Reading an antibody interface with a Bacteroidales toxin

The starting design is an antibody Fv lying against a mostly helical stretch of its target, the toxin component of a Bacteroidales toxin-antitoxin system. All structures and binding effects here are computed predictions, not measurements.

Target: MLRDKEINKILESSSMIVCGYAFMWMEDGNIRIIGLNNPNHALVIRPNGEVLETNMDDVEVEIVIGYWTRNQKYMKEDS

Starting design: VH: QVQLQQSGAELMKPGASVKISCKATGYTSTNYVFAWVKQRPGHGLEWIGEILPALGIINYNEKFKGKATFTADTSSNTAYMQLSSLTSEDSAVYYCARPDIDDPDLDYWGQGTTLTVSS VL: DIQMTQTTSSLSASLGDRVTISCRASQDIGIGLNWYQQKPDGTVKLLIYYRSNLASGVPSRFSGSGSGTDYSLTISNLEQEDIATYFCQQFMNTLDTFGGGTKLEIK

Predicted starting complex, target first:
């Protein structure tokens, strides 16, 4: 069970929130995505949508990549 | 319920400028986009660009840079597109559209504004 | 730039038919594709988002499929209200490019 402090930290470090997913730039230029309703589930992708690491299932990954693909042009850079 | 109401039809002379408006009602989000689309008779839909006023983001299709200029009035939820140096090639129906960032299964379109440019 | 091609500009079919409308991208666009319907009165609405997801309020007789560069919109059990022009749109980059459209008519 994720505590309120952990959820708040995720929200503070995120550049974009779409449909209950928080999106963050990583220092290497990749994207970390965390499900706010299930914060133990994460996805790491390249900007082009290539999956590098995840514990989400294939159905969830596909829709989350859709959220990224559609909205990435609106995401503020953190640095 | 979100509705987009566009300004009425325009009849213009070559070389003039025109400003088309798109007013959103029923919207409660602060992160919203207004997209603009051109449709000429016998042609498909052509994306002109978009404005996201809350973040100061404007994206133009390169083909329309210098032709189209986007502005917005956030207090009235109204977006504007100005078309400059009009020619007959600018005669078209112009749509505003509002994709919903938080509900990707929702996408709202205005009724269209017909622009006729004749000498 | 990504080009979107709908090679069939016009299509005629009978009520109750299954109709497939094709769209081809000049490069791999993955799930980066939407389908739109434009009625004869000019009204435009989203039908399919992210390749295969049915938009809100759209009848289940509409479906989308495809991968890579080849995409399809399928209408099963064609109805009179489906008379419209159908456009695909890619959104893999900043530019939201539309296909040329396919006009659907009922025989």
């Amino acid at each position: 069970m994720l505590r309120d402090k952990e959820i708040n930290k995720i929200l503070e470090s995120s550049s974009m929130i779409v449909c209950g997913y928080a999106f963050m730039w990583m220092e290497d230029g990749n994207i970390r995505i965390i499900g706010l309703n299930n914060p133990n589930h994460a996805l790491v992708i390249r900007p082009n949508g290539e999956v590098l690491e995840t514990n989400m299932d294939d159905v969830e990954v596909e829709i989350v990549i859709g959220y990224w693909t559609r909205n990435q042009k609106y995401m503020k850079e953190d640095s | 319920q979100v509705q987009l109401q566009q300004s009425g039809a325009e009849l213009m002379k070559p070389g003039a400028s025109v400003k088309i408006s798109c007013k959103a009602t029923g919207y409660t989000s602060t992160n919203y986009v207004f997209a603009w689309v051109k449709q000429r008779p016998g042609h498909g839909l052509e994306w002109i660009g978009e404005i996201l006023p809350a973040l100061g983001i404007i994206n133009y299709n390169e083909k329309f840079k210098g032709k189209a200029t986007f502005t917005a009035d956030t207090s009235s939820n109204t977006a504007y597109m100005q078309l400059s140096s009009l020619t007959s090639e600018d005669s078209a129906v112009y749509y505003c559209a509002r994709p919903d960032i938080d509900d990707p299964d929702l996408d709202y379109w205005g009724q269209g504004t017909t622009l006729t440019v004749s000498s | 730039d990504i080009q979107m091609t709908q090679t069939t500009s016009s299509l005629s079919a009978s009520l109750g038919d299954r109709v497939t409308i094709s769209c081809r991208a000049s490069q791999d666009i993955g799930i980066g594709l939407n389908w739109y319907q434009q009625k004869p009165d000019g009204t435009v609405k989203l039908l399919i988002y992210y390749r295969s997801n049915l938009a809100s309020g759209v009848p289940s007789r509409f479906s989308g499929s495809g991968s890579g560069t080849d995409y399809s919109l399928t209408i099963s059990n064609l109805e009179q209200e489906d008379i419209a022009t159908y456009f695909c749109q890619q959104f893999m980059n900043t530019l939201d490019t539309f296909g040329g459209g396919t006009k659907l008519e009922i025989k």

H: and L: mark the binder's heavy and light chains, each numbered sequentially; unprefixed residues are the target's. The heavy chain gathers around Tyr74 and reaches Cys19 and Tyr67. The light chain follows the helix from Glu62 to Lys73, with salt bridges to Glu62, Arg70 and Lys73. Each design is made from, and compared with, the reference, the best design so far.

1. Q: L:Thr94 rests against Lys73 and shares a backbone hydrogen bond with it. In the model, does L:threonine 94 to glycine tighten or loosen the complex? A: Neither; predicted binding is about the same, and the reference stays. Glycine only grazes Lys73, and L:Ile31 leaves Ile65, so these contacts seem dispensable here.

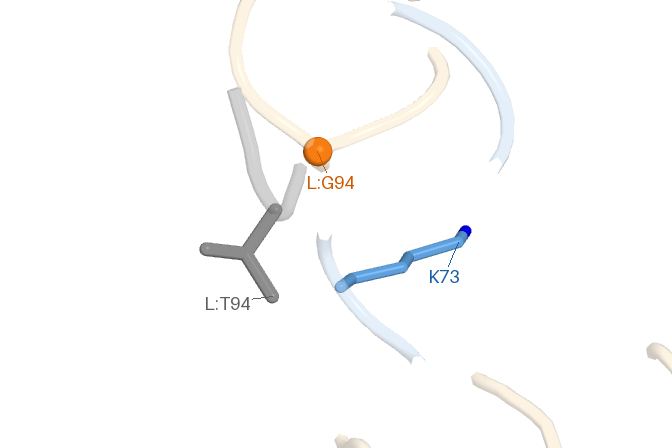
L:threonine 94 to glycine beside Lys73, with the old side chain gray, the new one orange and the target blue. Throughout, dashed lines are the polar contacts of just the one model drawn; the text goes by what most predictions agree on, which may be fewer bonds.

2. Q: H:Asn59 brushes Lys73; L:Tyr50 covers Ile63, Gly66, Tyr67 and Arg70; L:Arg51 pairs with Glu62; L:Phe91 lies on Thr69 and Arg70. Is binding up, down or flat after H:asparagine 59 to tyrosine, L:tyrosine 50 to lysine, L:arginine 51 to asparagine and L:phenylalanine 91 to arginine? A: Predicted sharply down, with no reliable placement. Positive charges replacing rings beside Arg70 may repel it, though no single substitution can be blamed.

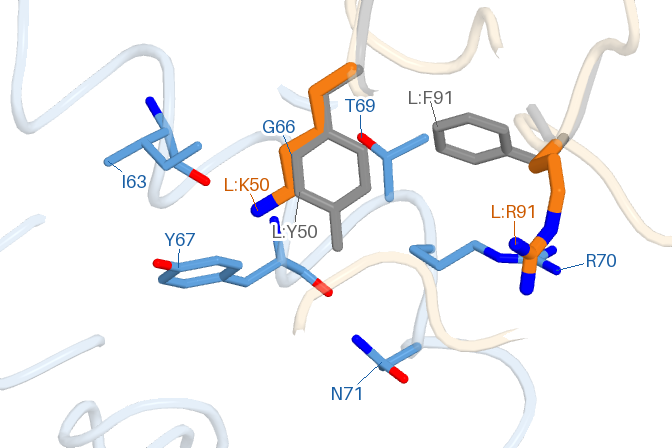
L:tyrosine 50 to lysine and L:phenylalanine 91 to arginine near Tyr67 and Arg70, overlaid on the earlier pose.

3. Q: H:Val33 and H:Ile57 flank Tyr74; H:Ile101 skims Val18, Asn71 and Tyr74; H:Asp102 skims Ile17 and Cys19. Would H:valine 33 to phenylalanine, H:isoleucine 57 to leucine, H:isoleucine 101 to serine and H:aspartate 102 to leucine improve on the reference? A: No, a large predicted setback. The binder's position becomes uncertain; crowding around Tyr74 is one possible cause.

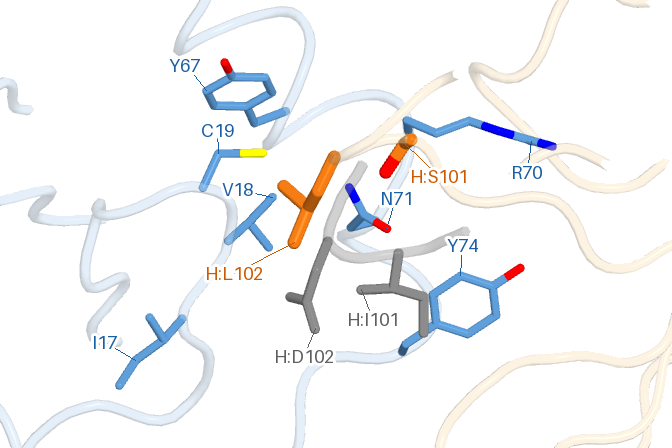
H:isoleucine 101 to serine and H:aspartate 102 to leucine near Val18 and Cys19, overlaid on the earlier pose.

4. Q: L:Tyr49 grazes Ile63 beside the broad L:Tyr50 contact, L:Met92 grazes Thr69 and Gln72, and L:Asp96 bridges Arg70 and Lys73. Are L:tyrosine 49 to valine, L:tyrosine 50 to histidine, L:methionine 92 to leucine and L:aspartate 96 to leucine together an upgrade or a downgrade? A: A steep predicted downgrade, without a dependable pose. Leucine cannot form the salt bridges, which may contribute.

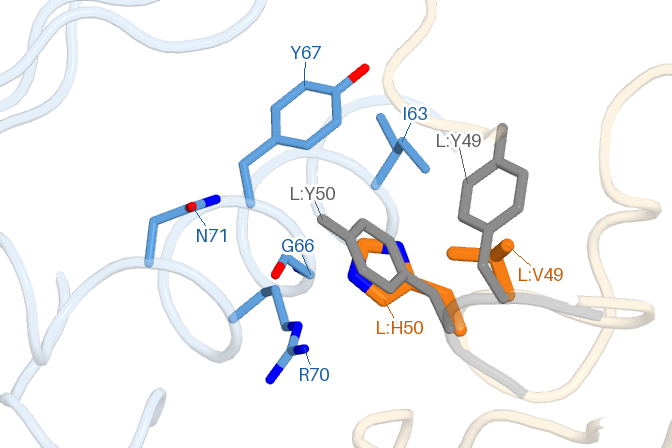
L:tyrosine 50 to histidine and L:tyrosine 49 to valine near Ile63 and Tyr67, overlaid on the earlier pose.

5. Q: L:Tyr50 spans the helix from Ile63 to Arg70. With L:tyrosine 50 to histidine alone, is binding tighter or looser than in the reference? A: Looser, the model predicts, and it finds no settled fit. A smaller, more polar ring probably covers this largely nonpolar patch less well.

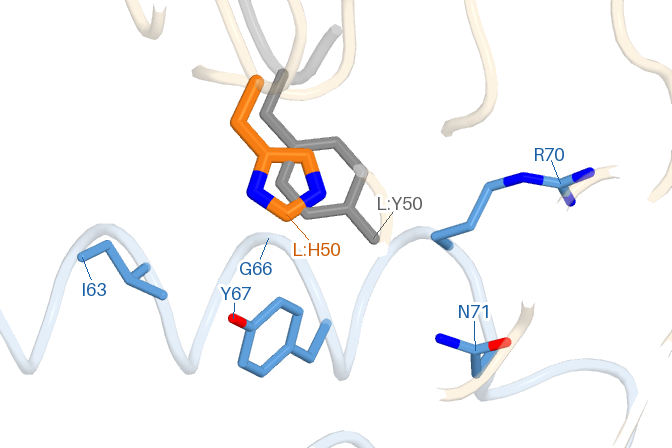
L:tyrosine 50 to histidine with Ile63, Gly66, Tyr67 and Arg70.

6. Q: H:Val33 and, faintly, H:Leu55 touch Tyr74; L:Phe91 meets Thr69 and Arg70; L:Thr94 meets Lys73. Would binding strengthen with H:valine 33 to tryptophan, H:leucine 55 to isoleucine, L:phenylalanine 91 to tyrosine and L:threonine 94 to tyrosine? A: No, it is predicted to weaken greatly, leaving the pose unresolved. The added bulk may not fit.

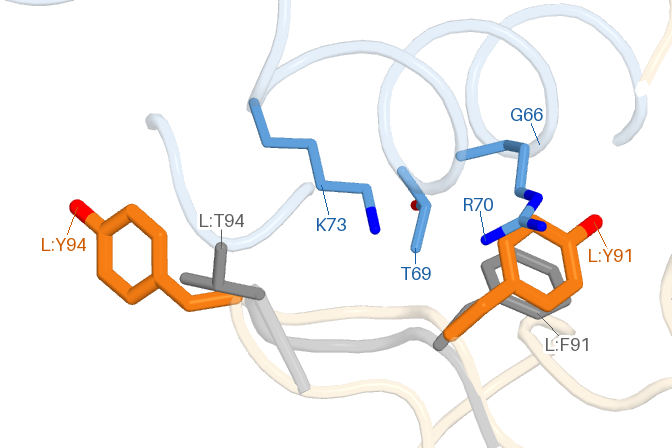
L:phenylalanine 91 and L:threonine 94, each to tyrosine, near Arg70 and Lys73, overlaid on the earlier pose.

7. Q: H:Leu55 brushes Tyr74, H:Pro104 sits against Cys19 and Tyr67, L:Tyr50 covers the helix and L:Arg51 pairs with Glu62. Do H:leucine 55 to asparagine, H:proline 104 to lysine, L:tyrosine 50 to glutamine and L:arginine 51 to glycine tighten or loosen the complex? A: They loosen the modelled complex greatly, and no trustworthy arrangement emerges. Losing nonpolar surface and a salt bridge together could explain it.

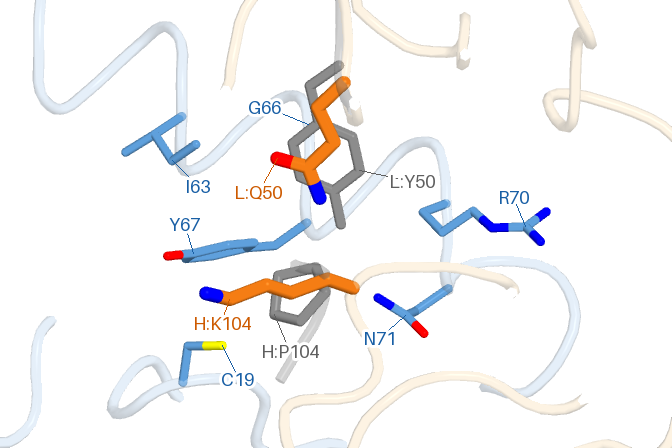
L:tyrosine 50 to glutamine and H:proline 104 to lysine near Cys19 and Tyr67, overlaid on the earlier pose.

8. Q: L:Phe91 lies against Thr69 and Arg70. Up, down or flat after L:phenylalanine 91 to valine? A: Far down in the prediction, with the docking uncertain. Valine is hydrophobic too, so the ring's reach and flat face against Arg70 probably matter.

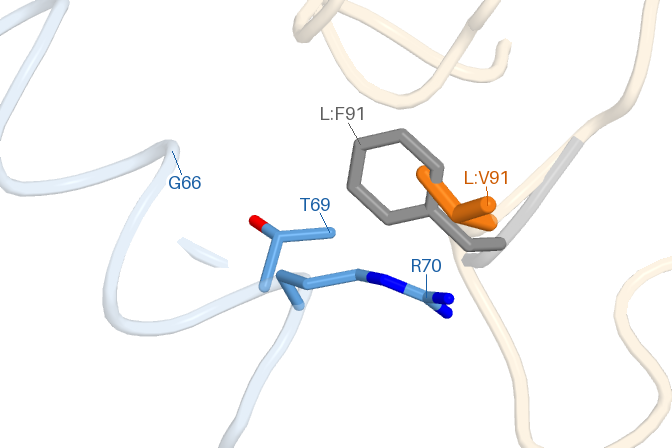
L:phenylalanine 91 to valine near Thr69 and Arg70, overlaid on the earlier pose.

9. Q: H:Leu52 leans on Tyr74. Would H:leucine 52 to phenylalanine improve on the reference? A: Yes, a predicted improvement, and this becomes the reference. Phenylalanine keeps the Tyr74 contact, while H:Asp102 gains a hydrogen bond to the Cys19 backbone. Ring against ring may seat the heavy chain better.

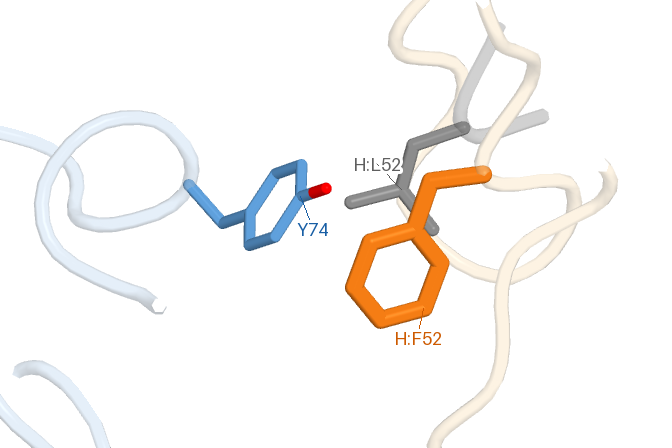
H:leucine 52 to phenylalanine beside Tyr74.

10. Q: L:Asn53 has no lasting target contact; L:Phe91 meets Thr69 and Arg70; L:Met92 starts out grazing Thr69 and Gln72; L:Asp96 bridges Arg70 and Lys73. Upgrade or downgrade: L:asparagine 53 to lysine, L:phenylalanine 91 to tyrosine, L:methionine 92 to tyrosine and L:aspartate 96 to alanine? A: A major predicted downgrade, with no clear binding mode. Removing the acid is a plausible contributor, but is not isolated.

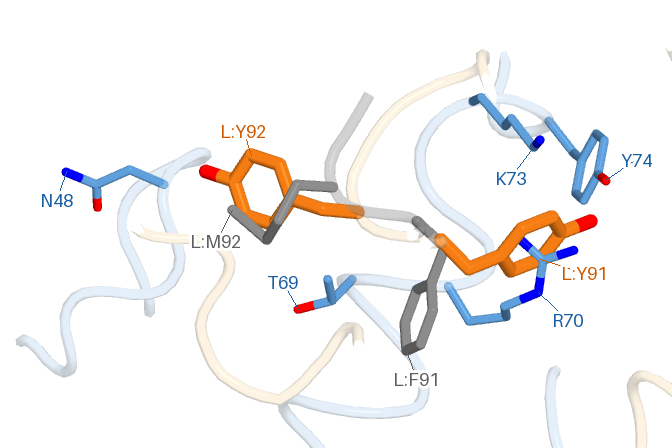
L:phenylalanine 91 and L:methionine 92, each to tyrosine, near Asn48, Thr69 and Arg70, overlaid on the earlier pose.

11. Q: H:Phe52 touches Tyr74, L:Ile31 touches Ile65 and Gly66, L:Phe91 touches Thr69 and Arg70, and L:Thr94 hydrogen-bonds with Lys73. Is binding tighter or looser with H:phenylalanine 52 to asparagine, L:isoleucine 31 to leucine, L:phenylalanine 91 to leucine and L:threonine 94 to asparagine? A: Much looser in the model, which cannot place the binder firmly. Designs 8 and 9 make the lost rings likely suspects.

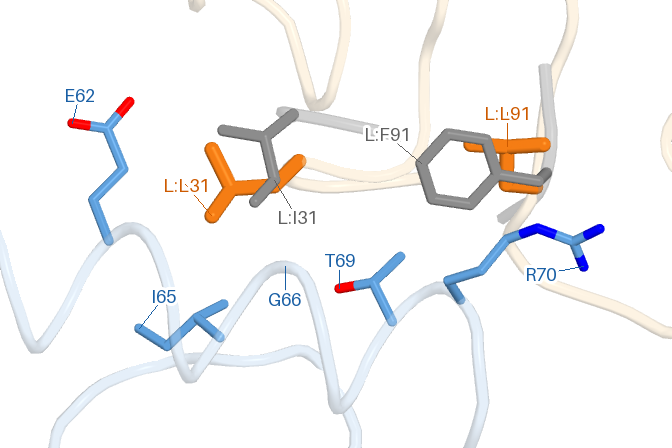
L:isoleucine 31 and L:phenylalanine 91, each to leucine, with Ile65, Gly66, Thr69 and Arg70.

12. Q: L:Arg51 forms a salt bridge with Glu62. Would L:arginine 51 to asparagine strengthen binding? A: No, predicted binding weakens greatly. Short, neutral asparagine makes no lasting contact, and H:Ile101 loses its contact with Val18. The charge pair probably anchors this end of the helix.

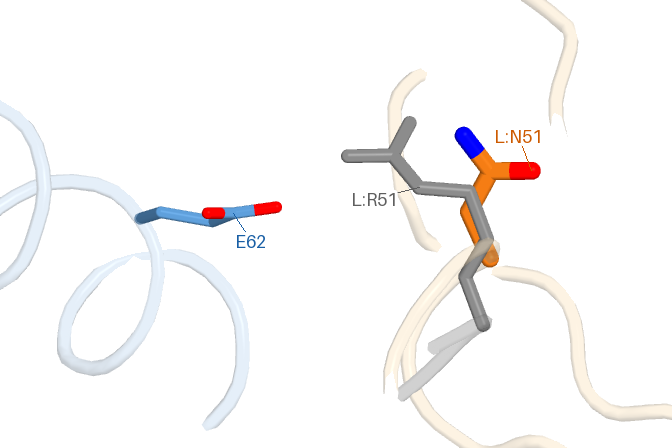
L:arginine 51 to asparagine beside Glu62.

13. Q: L:Asp96 pairs with Arg70 and Lys73. Does L:aspartate 96 to phenylalanine tighten or loosen the complex? A: It loosens the modelled complex severely, leaving no convincing pose. A bulky, neutral ring presumably deprives both positive side chains of their shared partner.

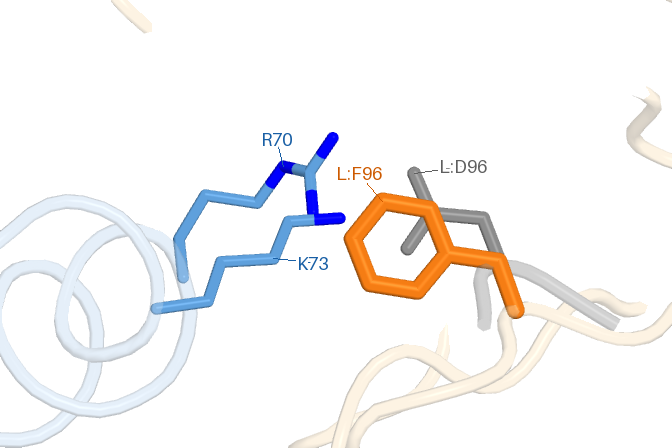
L:aspartate 96 to phenylalanine near Arg70 and Lys73, overlaid on the earlier pose.

14. Q: H:Pro99 only just reaches Arg70. Up, down or flat after H:proline 99 to arginine? A: Up, by prediction, giving a new reference. The arginine lies along Arg70 and hydrogen-bonds to Asn71 and Tyr74. These contacts apparently outweigh the closeness of like charges, which nearby acids may soften.

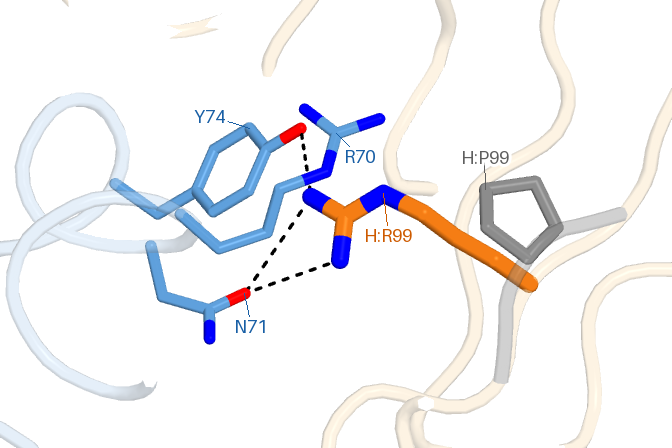
H:proline 99 to arginine with Arg70, Asn71 and Tyr74.

15. Q: H:Leu106 makes no regular target contact, L:Ile31 meets Ile65 and Gly66, L:Tyr50 covers the helix, and L:Asp96 bridges Arg70 and Lys73. Would H:leucine 106 to serine, L:isoleucine 31 to valine, L:tyrosine 50 to phenylalanine and L:aspartate 96 to glutamate improve on the reference? A: Yes, a predicted improvement, and all are carried forward. Serine stays clear of the target, valine keeps only Ile65, and phenylalanine and glutamate retain their predecessors' partners. H:Arg99 adds a hydrogen bond to the Arg70 backbone; L:Met92 gains contact with Asn48 and a backbone hydrogen bond with Gln72. Keeping ring and charge while adjusting shape may refine the fit, but the credit cannot be divided.

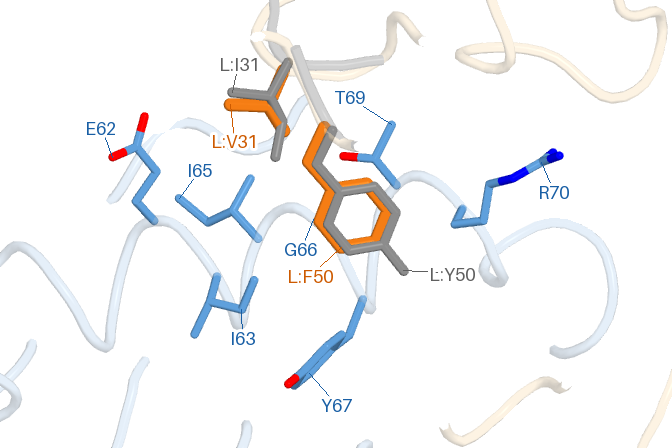
L:tyrosine 50 to phenylalanine and L:isoleucine 31 to valine with Ile63, Ile65, Gly66 and Tyr67.

16. Q: H:Ile101 now nestles against Val18, Asn71 and Tyr74. Is H:isoleucine 101 to leucine an upgrade or a downgrade? A: Neither; a sideways move in the model, so isoleucine stays. Leucine gives up Val18 but keeps Asn71 and Tyr74, which seems sufficient.

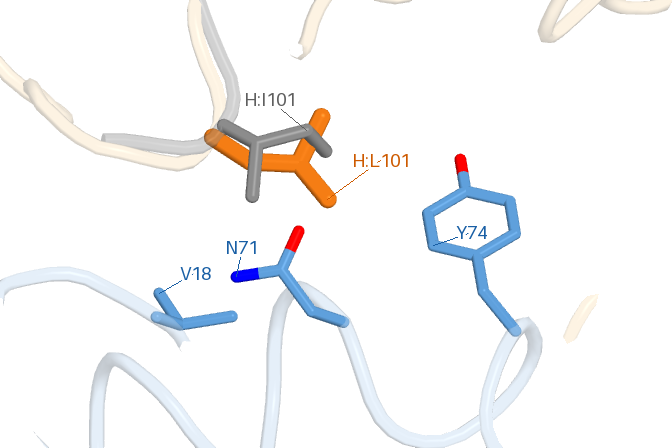
H:isoleucine 101 to leucine with Val18, Asn71 and Tyr74.

17. Q: H:Phe52 rests on Tyr74. Does H:phenylalanine 52 to tyrosine bind more tightly or more loosely? A: Neither; predicted binding is similar, and phenylalanine stays. The ring still meets Tyr74, and the hydroxyl appears to add little.

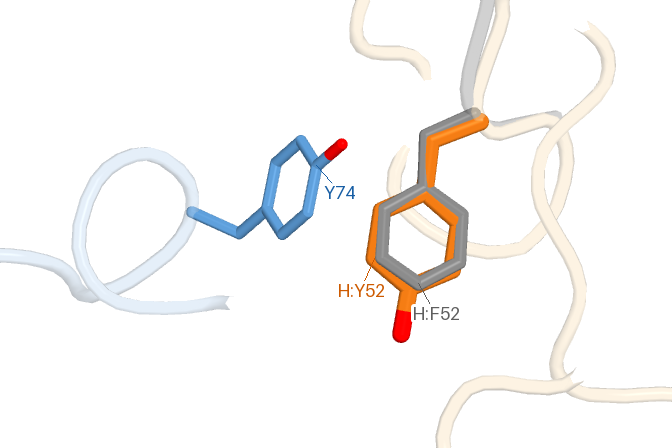
H:phenylalanine 52 to tyrosine beside Tyr74.

18. Q: H:Phe52 contacts Tyr74, H:Asp107 brushes Arg70, L:Gly32 brushes Thr69, and L:Ser52 has no persistent contact. Would binding strengthen with H:phenylalanine 52 to methionine, H:aspartate 107 to asparagine, L:glycine 32 to asparagine and L:serine 52 to glycine? A: No, it is predicted to weaken greatly. Methionine still meets Tyr74, and L:Asn32 lies against Thr69, hydrogen-bonding to it and to the Asn48 backbone. H:Asn107 and L:Gly52 hold no contact, while H:Ile101 loses Val18, H:Asp102 loses its Cys19 bond and L:Phe50 loses Ile63. The new bonds may come at the price of a shifted fit, though the cause is not isolated.

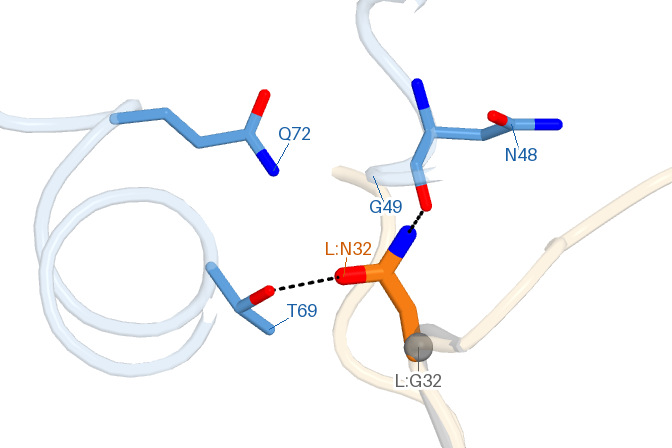
L:glycine 32 to asparagine with Asn48, Thr69 and Gln72, the old binder overlaid on the new pose.

Design 15 is the best overall, with a confidently modelled interface and predicted binding far better than the start. It carries H:Phe52, H:Arg99, H:Ser106, L:Val31, L:Phe50 and L:Glu96.

Final design: VH: QVQLQQSGAELMKPGASVKISCKATGYTSTNYVFAWVKQRPGHGLEWIGEIFPALGIINYNEKFKGKATFTADTSSNTAYMQLSSLTSEDSAVYYCARRDIDDPDSDYWGQGTTLTVSS VL: DIQMTQTTSSLSASLGDRVTISCRASQDIGVGLNWYQQKPDGTVKLLIYFRSNLASGVPSRFSGSGSGTDYSLTISNLEQEDIATYFCQQFMNTLETFGGGTKLEIK

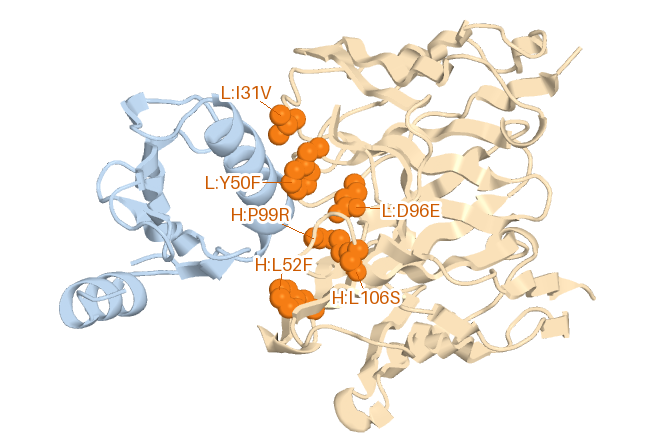
The whole final complex, with the target pale blue, the binder pale orange and the changed side chains as orange spheres.

The predictions favor a binder that grips the surface from Glu62 to Tyr74 with rings and matched charges. The rings are phenylalanine or tyrosine at L:50 over Ile63, Gly66, Tyr67 and Arg70; phenylalanine at L:91 against Thr69 and Arg70; and phenylalanine or tyrosine at H:52 against Tyr74. The charges are arginine at L:51 for Glu62 and an acid at L:96 for Arg70 and Lys73, with the untested H:Glu50 also pairing with Lys73. Arginine at H:99 adds hydrogen bonds to Asn71 and Tyr74. There is latitude for leucine at H:101 and, at least in the starting design, glycine at L:94.

The predictions argue against smaller or more polar replacements for the light-chain rings and against neutralizing L:51 or L:96. Large rings at H:33 appear only in combinations that fare poorly, so they are suspect without being ruled out. Extra hydrogen bonds are no guarantee of a predicted gain when established contacts are lost along the way.